# Reading a three-helix minibinder against a Nudix hydrolase domain

## The starting design and how it sits

The target is a Nudix hydrolase domain-containing protein from Tevenvirinae, and the sequence shown may be one domain of it. Nudix enzymes typically cleave nucleoside diphosphates linked to some other group.

Target sequence: MEHSAGIIFYNKKTQKVLLAHATETPYWGIPKGHIDPGEDAIAAAIRETKEEIGFDVHSYDLIDFGVKYYIPKKDLHIFIYNGSELPIASECVCTAWFYKDERKVFEMDRFEWVSVSDIPKYCNPSMSNLIASFF

The binder is a minibinder of 68 residues, built from three helices.

Starting design: QPTLLERVILVARRQGPDAAYGYFLRQLQRYYKAVLEENSENSDIAGAAKAILEVLSKERRAHRARNQ

Predicted starting complex, target first:
């Protein structure tokens, strides 16, 4: 079982969740990634969020919702962000990249606040079901 | 401080071989990104790092598709 961690950013005023688009795929998702050796879930979630959307999170702004089923061989430790300052989609920047065709290709290339009701249009079923379980 | 091999084995024991392979690919990618950044003005070293990163990127994408 692979163990990953991620953060849900929710804007209560607009009822939207922040999603990032995985470059060269049809899929969007929350910032998330693998929990590395020597790292706990909250540290991994904060690190992956910085890498994938360029937003700094302090642990005191996170609410721990525990480990959730994601897909048959992967679970996700989910945190929900409860800080006073929300990410601005147009200012999000991914610094995780891969090299393809002699150029850097960033792993995430778009960022949008998406209505909870529209999540199934953006995410695969596993990610959609995960997000919906909190709303 | 554990070596890369020790960390890969730990991931394999805790999370299984597919997770360990993914971890290994990410660590190699991190290493060669650093080589590229530190040697951007040496065309031979930078060229070799870019070629390796192409292979790692392709393998990482294939691995993620099998394990998404």
């Amino acid at each position: 079982m692979e163990h990953s961690a991620g953060i849900i950013f929710y804007n209560k005023k607009t009822q939207k969740v922040l999603l990032a688009h995985a470059t060269e795929t049809p899929y969007w998702g929350i910032p998330k990634g693998h929990i590395d050796p020597g790292e706990d879930a909250i540290a991994a979630a904060i690190r992956e969020t910085k890498e994938e959307i360029g937003f700094d999170v302090h642990s005191y702004d996170l609410i721990d919702f525990g480990v959730k089923y994601y897909i048959p061989k992967k679970d996700l430790h989910i945190f929900i962000y409860n800080g006073s300052e929300l990410p601005i989609a147009s200012e999000c920047v991914c610094t995780a990249w891969f090299y393809k065709d002699e150029r850097k290709v960033f792993e995430m290339d778009r960022f949008e606040w998406v209505s909870v009701s529209d999540i199934p249009k953006y995410c695969n079923p596993s990610m959609s079901n995960l997000i919906a379980s909190f709303f | 401080q554990p070596t890369l091999l020790e960390r890969v084995i730990l991931v394999a024991r805790r999370q299984g071989p597919d997770a360990a392979y993914g971890y290994f690919l990410r660590q190699l990618q991190r290493y060669y990104k650093a080589v590229l950044e530190e040697n951007s003005e040496n065309s031979d070293i930078a060229g070799a790092a870019k070629a390796i990163l192409e292979v790692l990127s392709k393998e990482r994408r294939a691995h993620r598709a099998r394990n998404q």

How does it sit? In the model, helix 1 lays R7 and V11 against the target's P37, while Q15 reaches the target's first strand at M1, E2 and H3, and also H34. Helix 2 sets A19 beside E2, Y23 over D36 and P37, R26 against H34 and D36, and K33 at W97. Helix 3 covers the stretch from F98 to E102 with K50, L53, E54, S57 and R61, and its R60 and R64 form salt bridges with the target's E107.

Each variant below changes the template, meaning the best design so far. All the structures, and every gain, loss or flat result, are computational estimates rather than measurements.

## The E2 corner and the Y99–E102 stretch

Problem: Which direction does predicted binding move with A19→V? In the template, A19 opens helix 2 and rests its small methyl group against the target's E2.

Solution: Upward, the model predicts, and the mutation joins the template. V19 still rests on E2, while the binder's Q15 no longer does. The contacts hardly explain the gain; a little more nonpolar bulk at this spot is the likeliest reason.

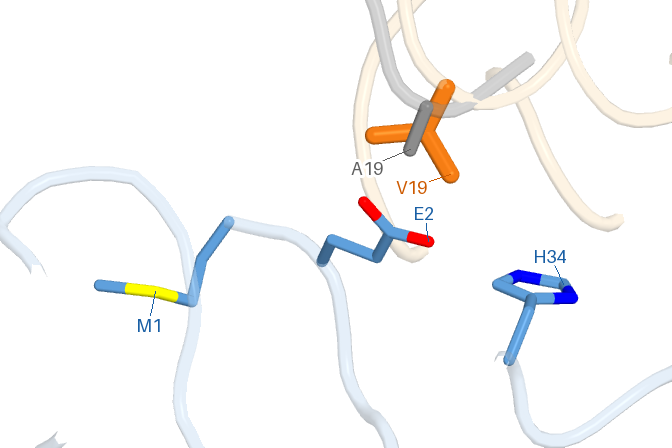
Close-up of A19→V near the target's M1, E2 and H34, with the old side chain gray, the new one orange and the target's residues blue. Only one of the repeated predictions is pictured each time, with dashes for its possible hydrogen bonds; the text counts only contacts that most of the models share.

Problem: With E54→I, is binding to the target tightened or loosened? E54, on helix 3, lies against the target's K100 and hydrogen-bonds to the backbone of D101 and E102. It also holds its negative charge close to that of D101.

Solution: Tightened, by the model's estimate, so I54 enters the template. It gives up the hydrogen bonds and settles against Y99, D101 and E102. The probable benefit is that a negative charge no longer sits beside an acidic part of the target. Elsewhere, the binder's R30 gains a salt bridge with D36, and Q15 trades its bonds to H3 and H34 for one to the backbone of M1.

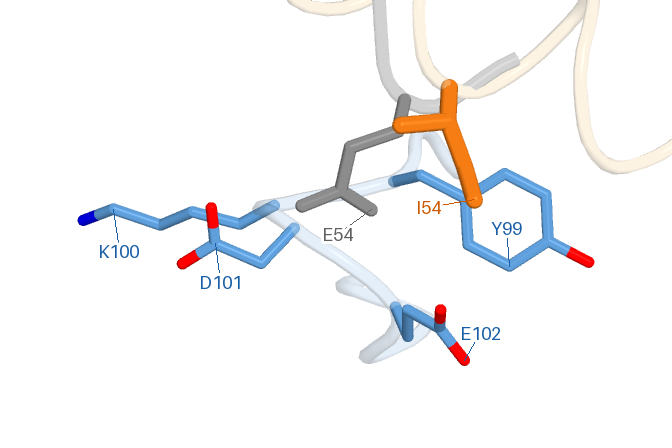
Close-up of E54→I with the target's Y99, K100, D101 and E102.

## Positions 35 and 14

Problem: Characterise the predicted binding outcome of V35→I. V35 is on helix 2 and has no lasting contact with the target.

Solution: Essentially unchanged binding, says the prediction, and the template keeps V35. I35 does not reach the target either. One nonpolar side chain replaces another of similar size, which fits the flat result.

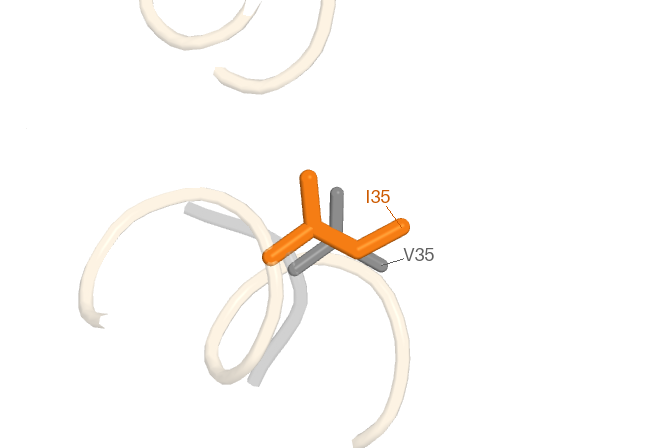
Close-up of V35→I, where no target residue is close enough to be drawn.

Problem: Which direction does predicted binding move with R14→E? R14, on helix 1, also makes no lasting contact with the target, but this mutation swaps a positive charge for a negative one.

Solution: Downward, and the template keeps R14. E14 touches nothing on the target, so the contacts don't explain the predicted loss. The reversed charge is the obvious suspect, but how it acts remains open.

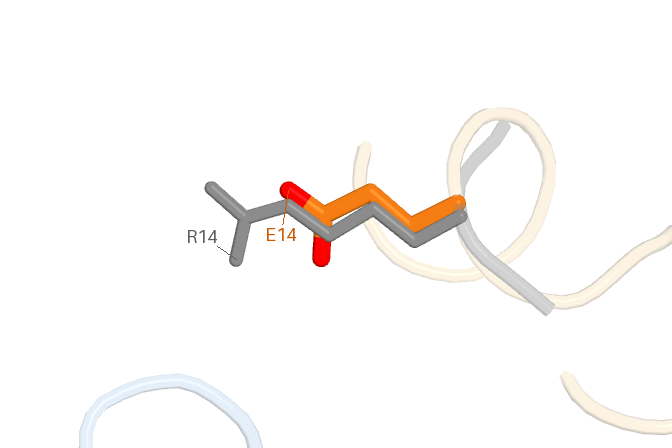
Close-up of R14→E, where no target residue is close enough to be drawn.

## Helix 2 opposite H34, D36 and W97

Problem: With R26→Y, is binding to the target tightened or loosened? R26 does several jobs in the template: it lies against the target's H34, hydrogen-bonds to it, and forms a salt bridge with D36.

Solution: Loosened, and by a wide margin in the prediction, so R26 stays. Y26 finds a hydrogen bond to the target's R47 but loses every contact R26 had. Tyrosine has no positive charge to offer D36, which probably accounts for much of the drop.

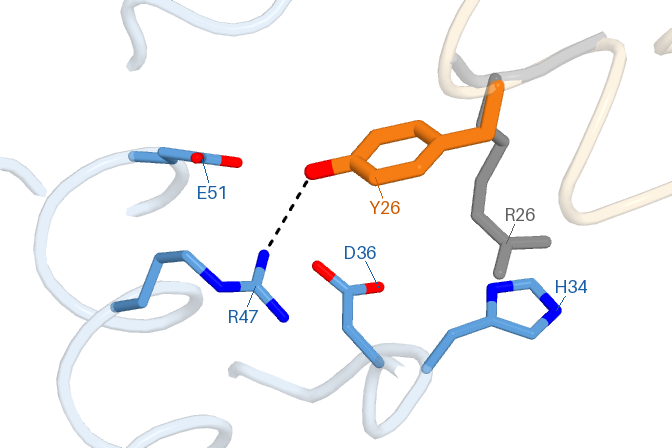
Close-up of R26→Y with the target's H34, D36, R47 and E51.

Problem: Characterise the predicted binding outcome of R26→L. The same arginine, with the same contacts to H34 and D36, now gives way to a purely nonpolar side chain.

Solution: Impaired binding, according to the model, though the fall is smaller than with tyrosine. The template is unchanged. L26 only grazes D36, and it too lacks the charge that an acidic neighbor calls for.

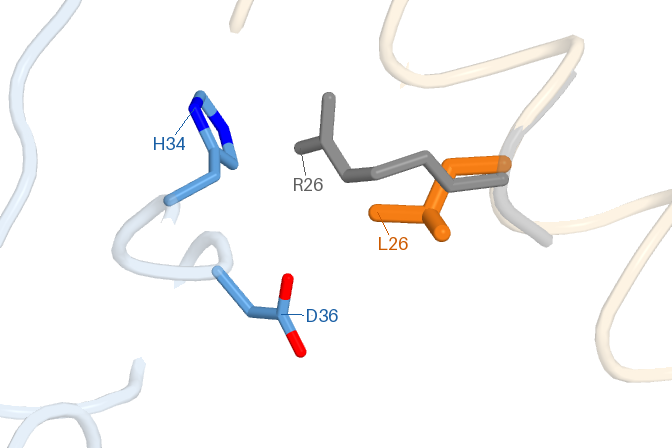
Close-up of R26→L with the target's H34 and D36.

Problem: Which direction does predicted binding move with Q29→M? Q29 lies one helical turn further along, where it only brushes the target's W97 and F98.

Solution: Upward, in the prediction, and M29 joins the template. It now sits firmly against F98, and a flexible nonpolar side chain plausibly suits an aromatic ring better than a polar amide does. Other contacts shift as well: Q15 recovers its bonds to H3 and H34 but drops the one its side chain made to M1, R60 again bridges to E107, and R30 lets go of D36.

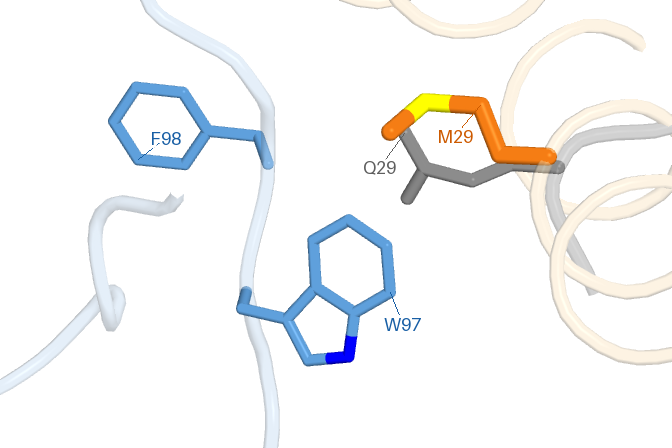
Close-up of Q29→M with the target's W97 and F98.

## Positions 38, 59 and 31, and R61 at F98

Problem: With E38→A, is binding to the target tightened or loosened? E38 is on helix 2 and has no lasting contact with the target.

Solution: Seemingly neither; the prediction stays flat and the template keeps E38. A38 has no target contact either, so trimming this side chain removes nothing from the interface.

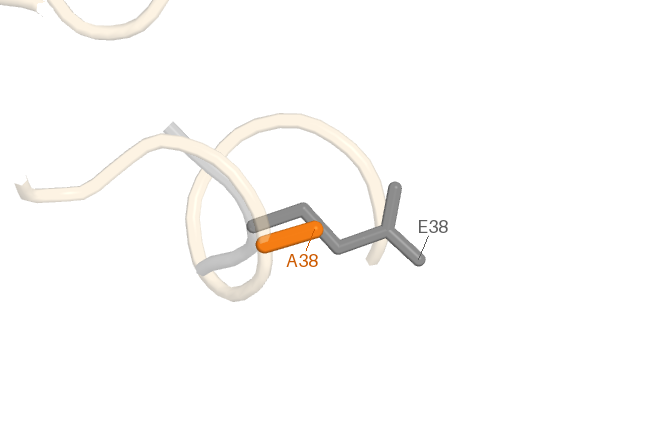
Close-up of E38→A, where no target residue is close enough to be drawn.

Problem: Characterise the predicted binding outcome of E59→L. E59 is on helix 3, again without a lasting target contact, and the mutation turns an acid into a nonpolar residue.

Solution: Unchanged binding, in the model's view, and E59 stays. L59 does not meet the target. Yet the hydrogen bonds from Q15 and R26 to H34 are missing from this model. With the outcome still flat, those two bonds are probably not decisive by themselves.

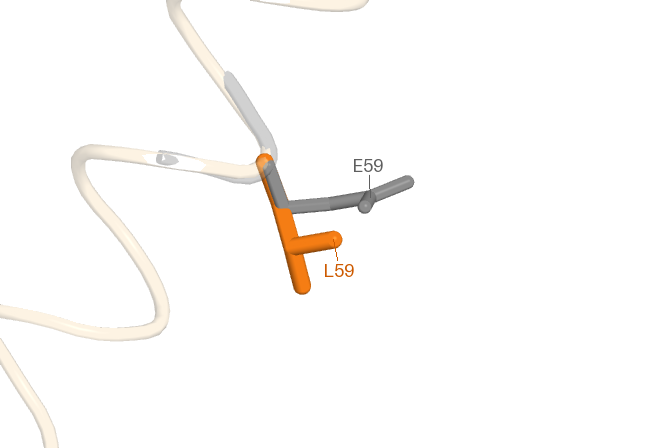
Close-up of E59→L, where no target residue is close enough to be drawn.

Problem: Which direction does predicted binding move with Y31→H? Y31 is on helix 2 and makes no lasting contact with the target.

Solution: Nowhere; the estimate stays flat, and the template keeps Y31. H31 is just as remote from the target, which is reason enough to expect little change.

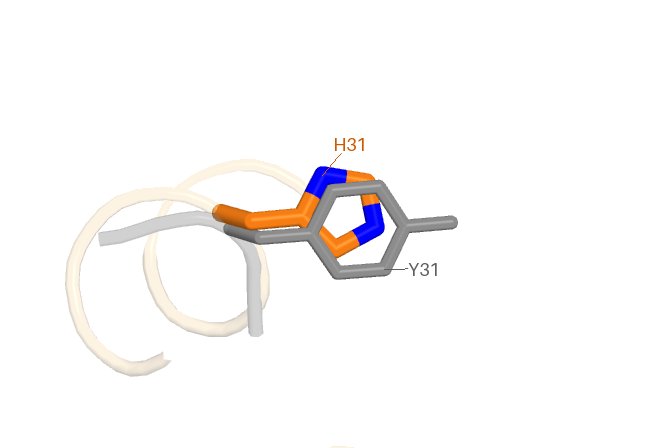
Close-up of Y31→H, where no target residue is close enough to be drawn.

Problem: With R61→E, is binding to the target tightened or loosened? R61, on helix 3, lies along the target's F98 and K100 and hydrogen-bonds to the backbone of Y99.

Solution: Seemingly neither, by the prediction, and R61 stays. E61 keeps the contact with F98 but loses those with Y99 and K100. The surviving contact with F98 may be what matters most here.

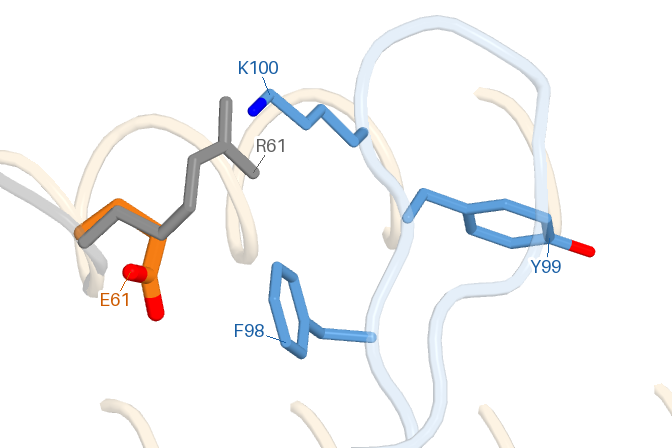
Close-up of R61→E with the target's F98, Y99 and K100.

## Q15 at the first strand, Y23 and R26 along helix 2

Problem: Characterise the predicted binding outcome of Q15→W. Q15 is the template's busiest polar residue. It pairs with M1 backbone to backbone, rests on M1 and H3, and its side chain hydrogen-bonds to H34 and to the backbone of H3.

Solution: Badly impaired binding, the model predicts, so Q15 stays. W15 keeps only H3, with a hydrogen bond and some packing. R7 also loses P37, while R30 regains D36 and the binder's L36 comes to rest on W97. Those gains don't compensate, probably because a large, mostly nonpolar ring system is a poor stand-in for a compact polar side chain.

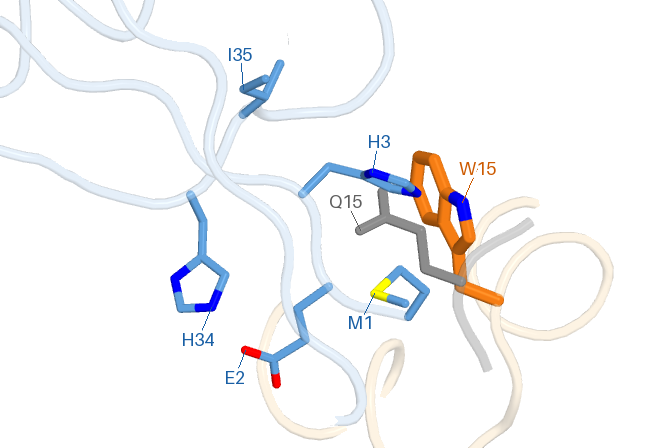
Close-up of Q15→W with the target's M1, E2, H3, H34 and I35.

Problem: Which direction does predicted binding move with Y23→R? Y23, on helix 2, lies across the target's D36 and P37. Might a positive charge beside D36 do better?

Solution: Downward, and steeply, in the prediction; Y23 stays. R23 rests on P37 but forms no contact with D36. R7 and V11 both come away from P37, and Q15 loses its bond to the backbone of H3. Tyrosine's aromatic face is probably the better match for proline.

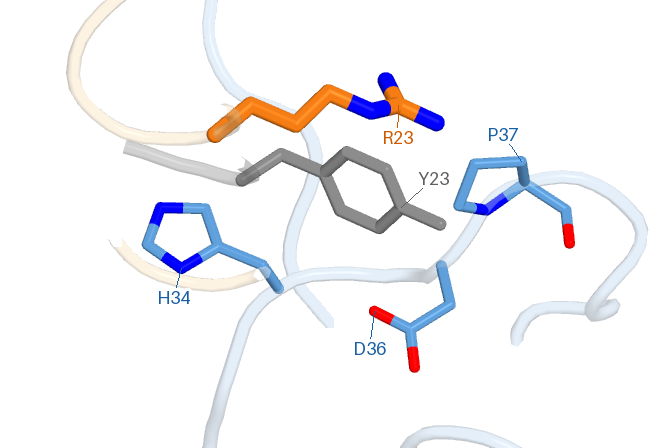
Close-up of Y23→R with the target's H34, D36 and P37.

Problem: With R26→F, is binding to the target tightened or loosened? This is the arginine that touches H34 and bridges to D36, replaced here by an aromatic ring with no polar group.

Solution: Loosened, by the model's reckoning, and R26 remains. F26 makes no lasting contact with the target. As with tyrosine and leucine, the positive charge facing D36 is gone, and nothing replaces it.

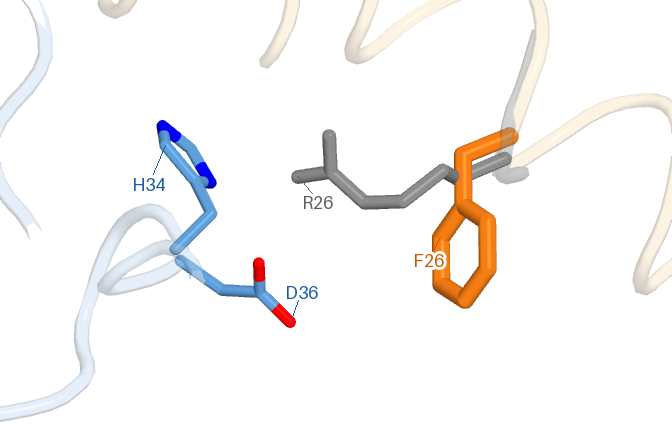
Close-up of R26→F with the target's H34 and D36.

## S57 at Y99, and position 19 beside E2

Problem: Characterise the predicted binding outcome of S57→M. S57, on helix 3, lies close to the target's F98 and Y99 and hydrogen-bonds to the backbone of Y99.

Solution: Severely impaired binding, as predicted, and S57 stays. M57 still touches both aromatic residues but cannot make the hydrogen bond. Q15 and R26 also lose their bonds to H34. A larger side chain with no hydrogen bond to offer is the likely fault.

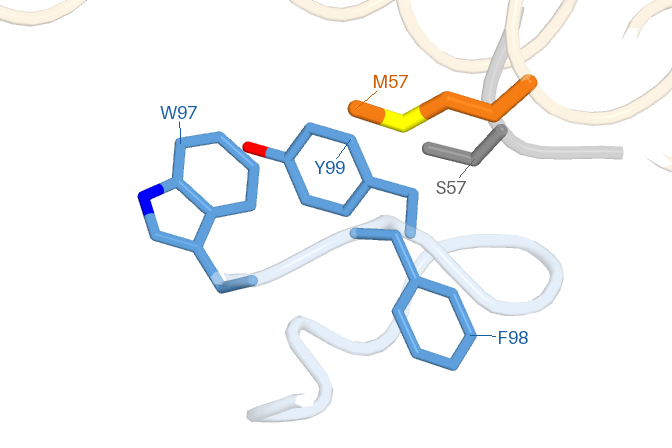
Close-up of S57→M with the target's W97, F98 and Y99.

Problem: Which direction does predicted binding move with V19→K? V19 rests on the target's E2, and lysine would bring an opposite charge to that acid.

Solution: Sharply downward, the model says, and V19 stays. K19 still lies against E2, but no salt bridge appears, and Q15 loses its hydrogen bonds to M1, H3 and H34. A long, charged side chain probably fits poorly where a small nonpolar one does well.

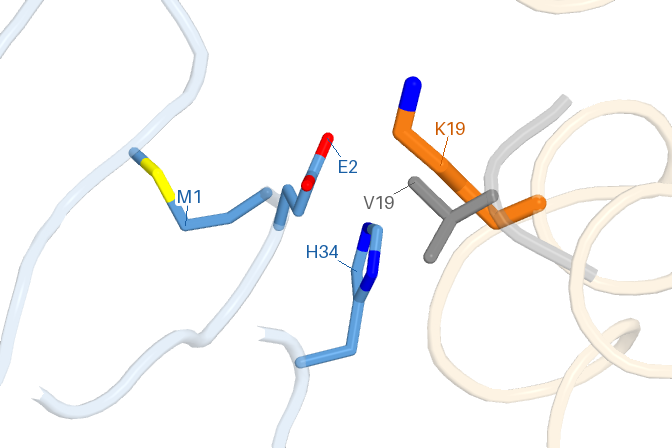
Close-up of V19→K with the target's M1, E2 and H34.

## The final design and what this target wants

The best design overall is the template carrying A19→V/E54→I/Q29→M, and it is predicted to bind far better than the start.

Final design: QPTLLERVILVARRQGPDVAYGYFLRQLMRYYKAVLEENSENSDIAGAAKAILIVLSKERRAHRARNQ

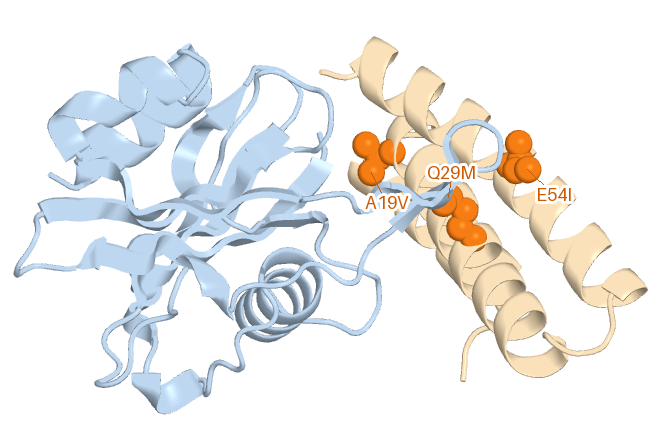
The whole final complex, with the target pale blue, the binder pale orange, and the side chains that differ from the start shown as orange spheres.

What does this target want from a binder? At its first strand, the predictions favor a compact polar residue at binder position 15, serving M1, H3 and H34, with a small nonpolar one at position 19 beside E2. Tryptophan at the first and lysine at the second are best avoided.

Around D36 and P37, they favor an aromatic residue at position 23 and arginine at position 26. Tyrosine, leucine and phenylalanine all fall short at position 26, where a positive charge appears to matter.

Along F98 to E102, nonpolar side chains do well at positions 29 and 54, but not at 57, where small, polar serine is preferred. So a nearby aromatic residue doesn't always call for more bulk. Position 61 tolerates a change of charge.

The other contacts, such as V11 on P37, K33 at W97 and L53 on Y99, are never varied, so their importance is untested. Away from the interface, changes at 31, 35, 38 and 59 look neutral, but R14→E warns that a residue without contacts can still matter.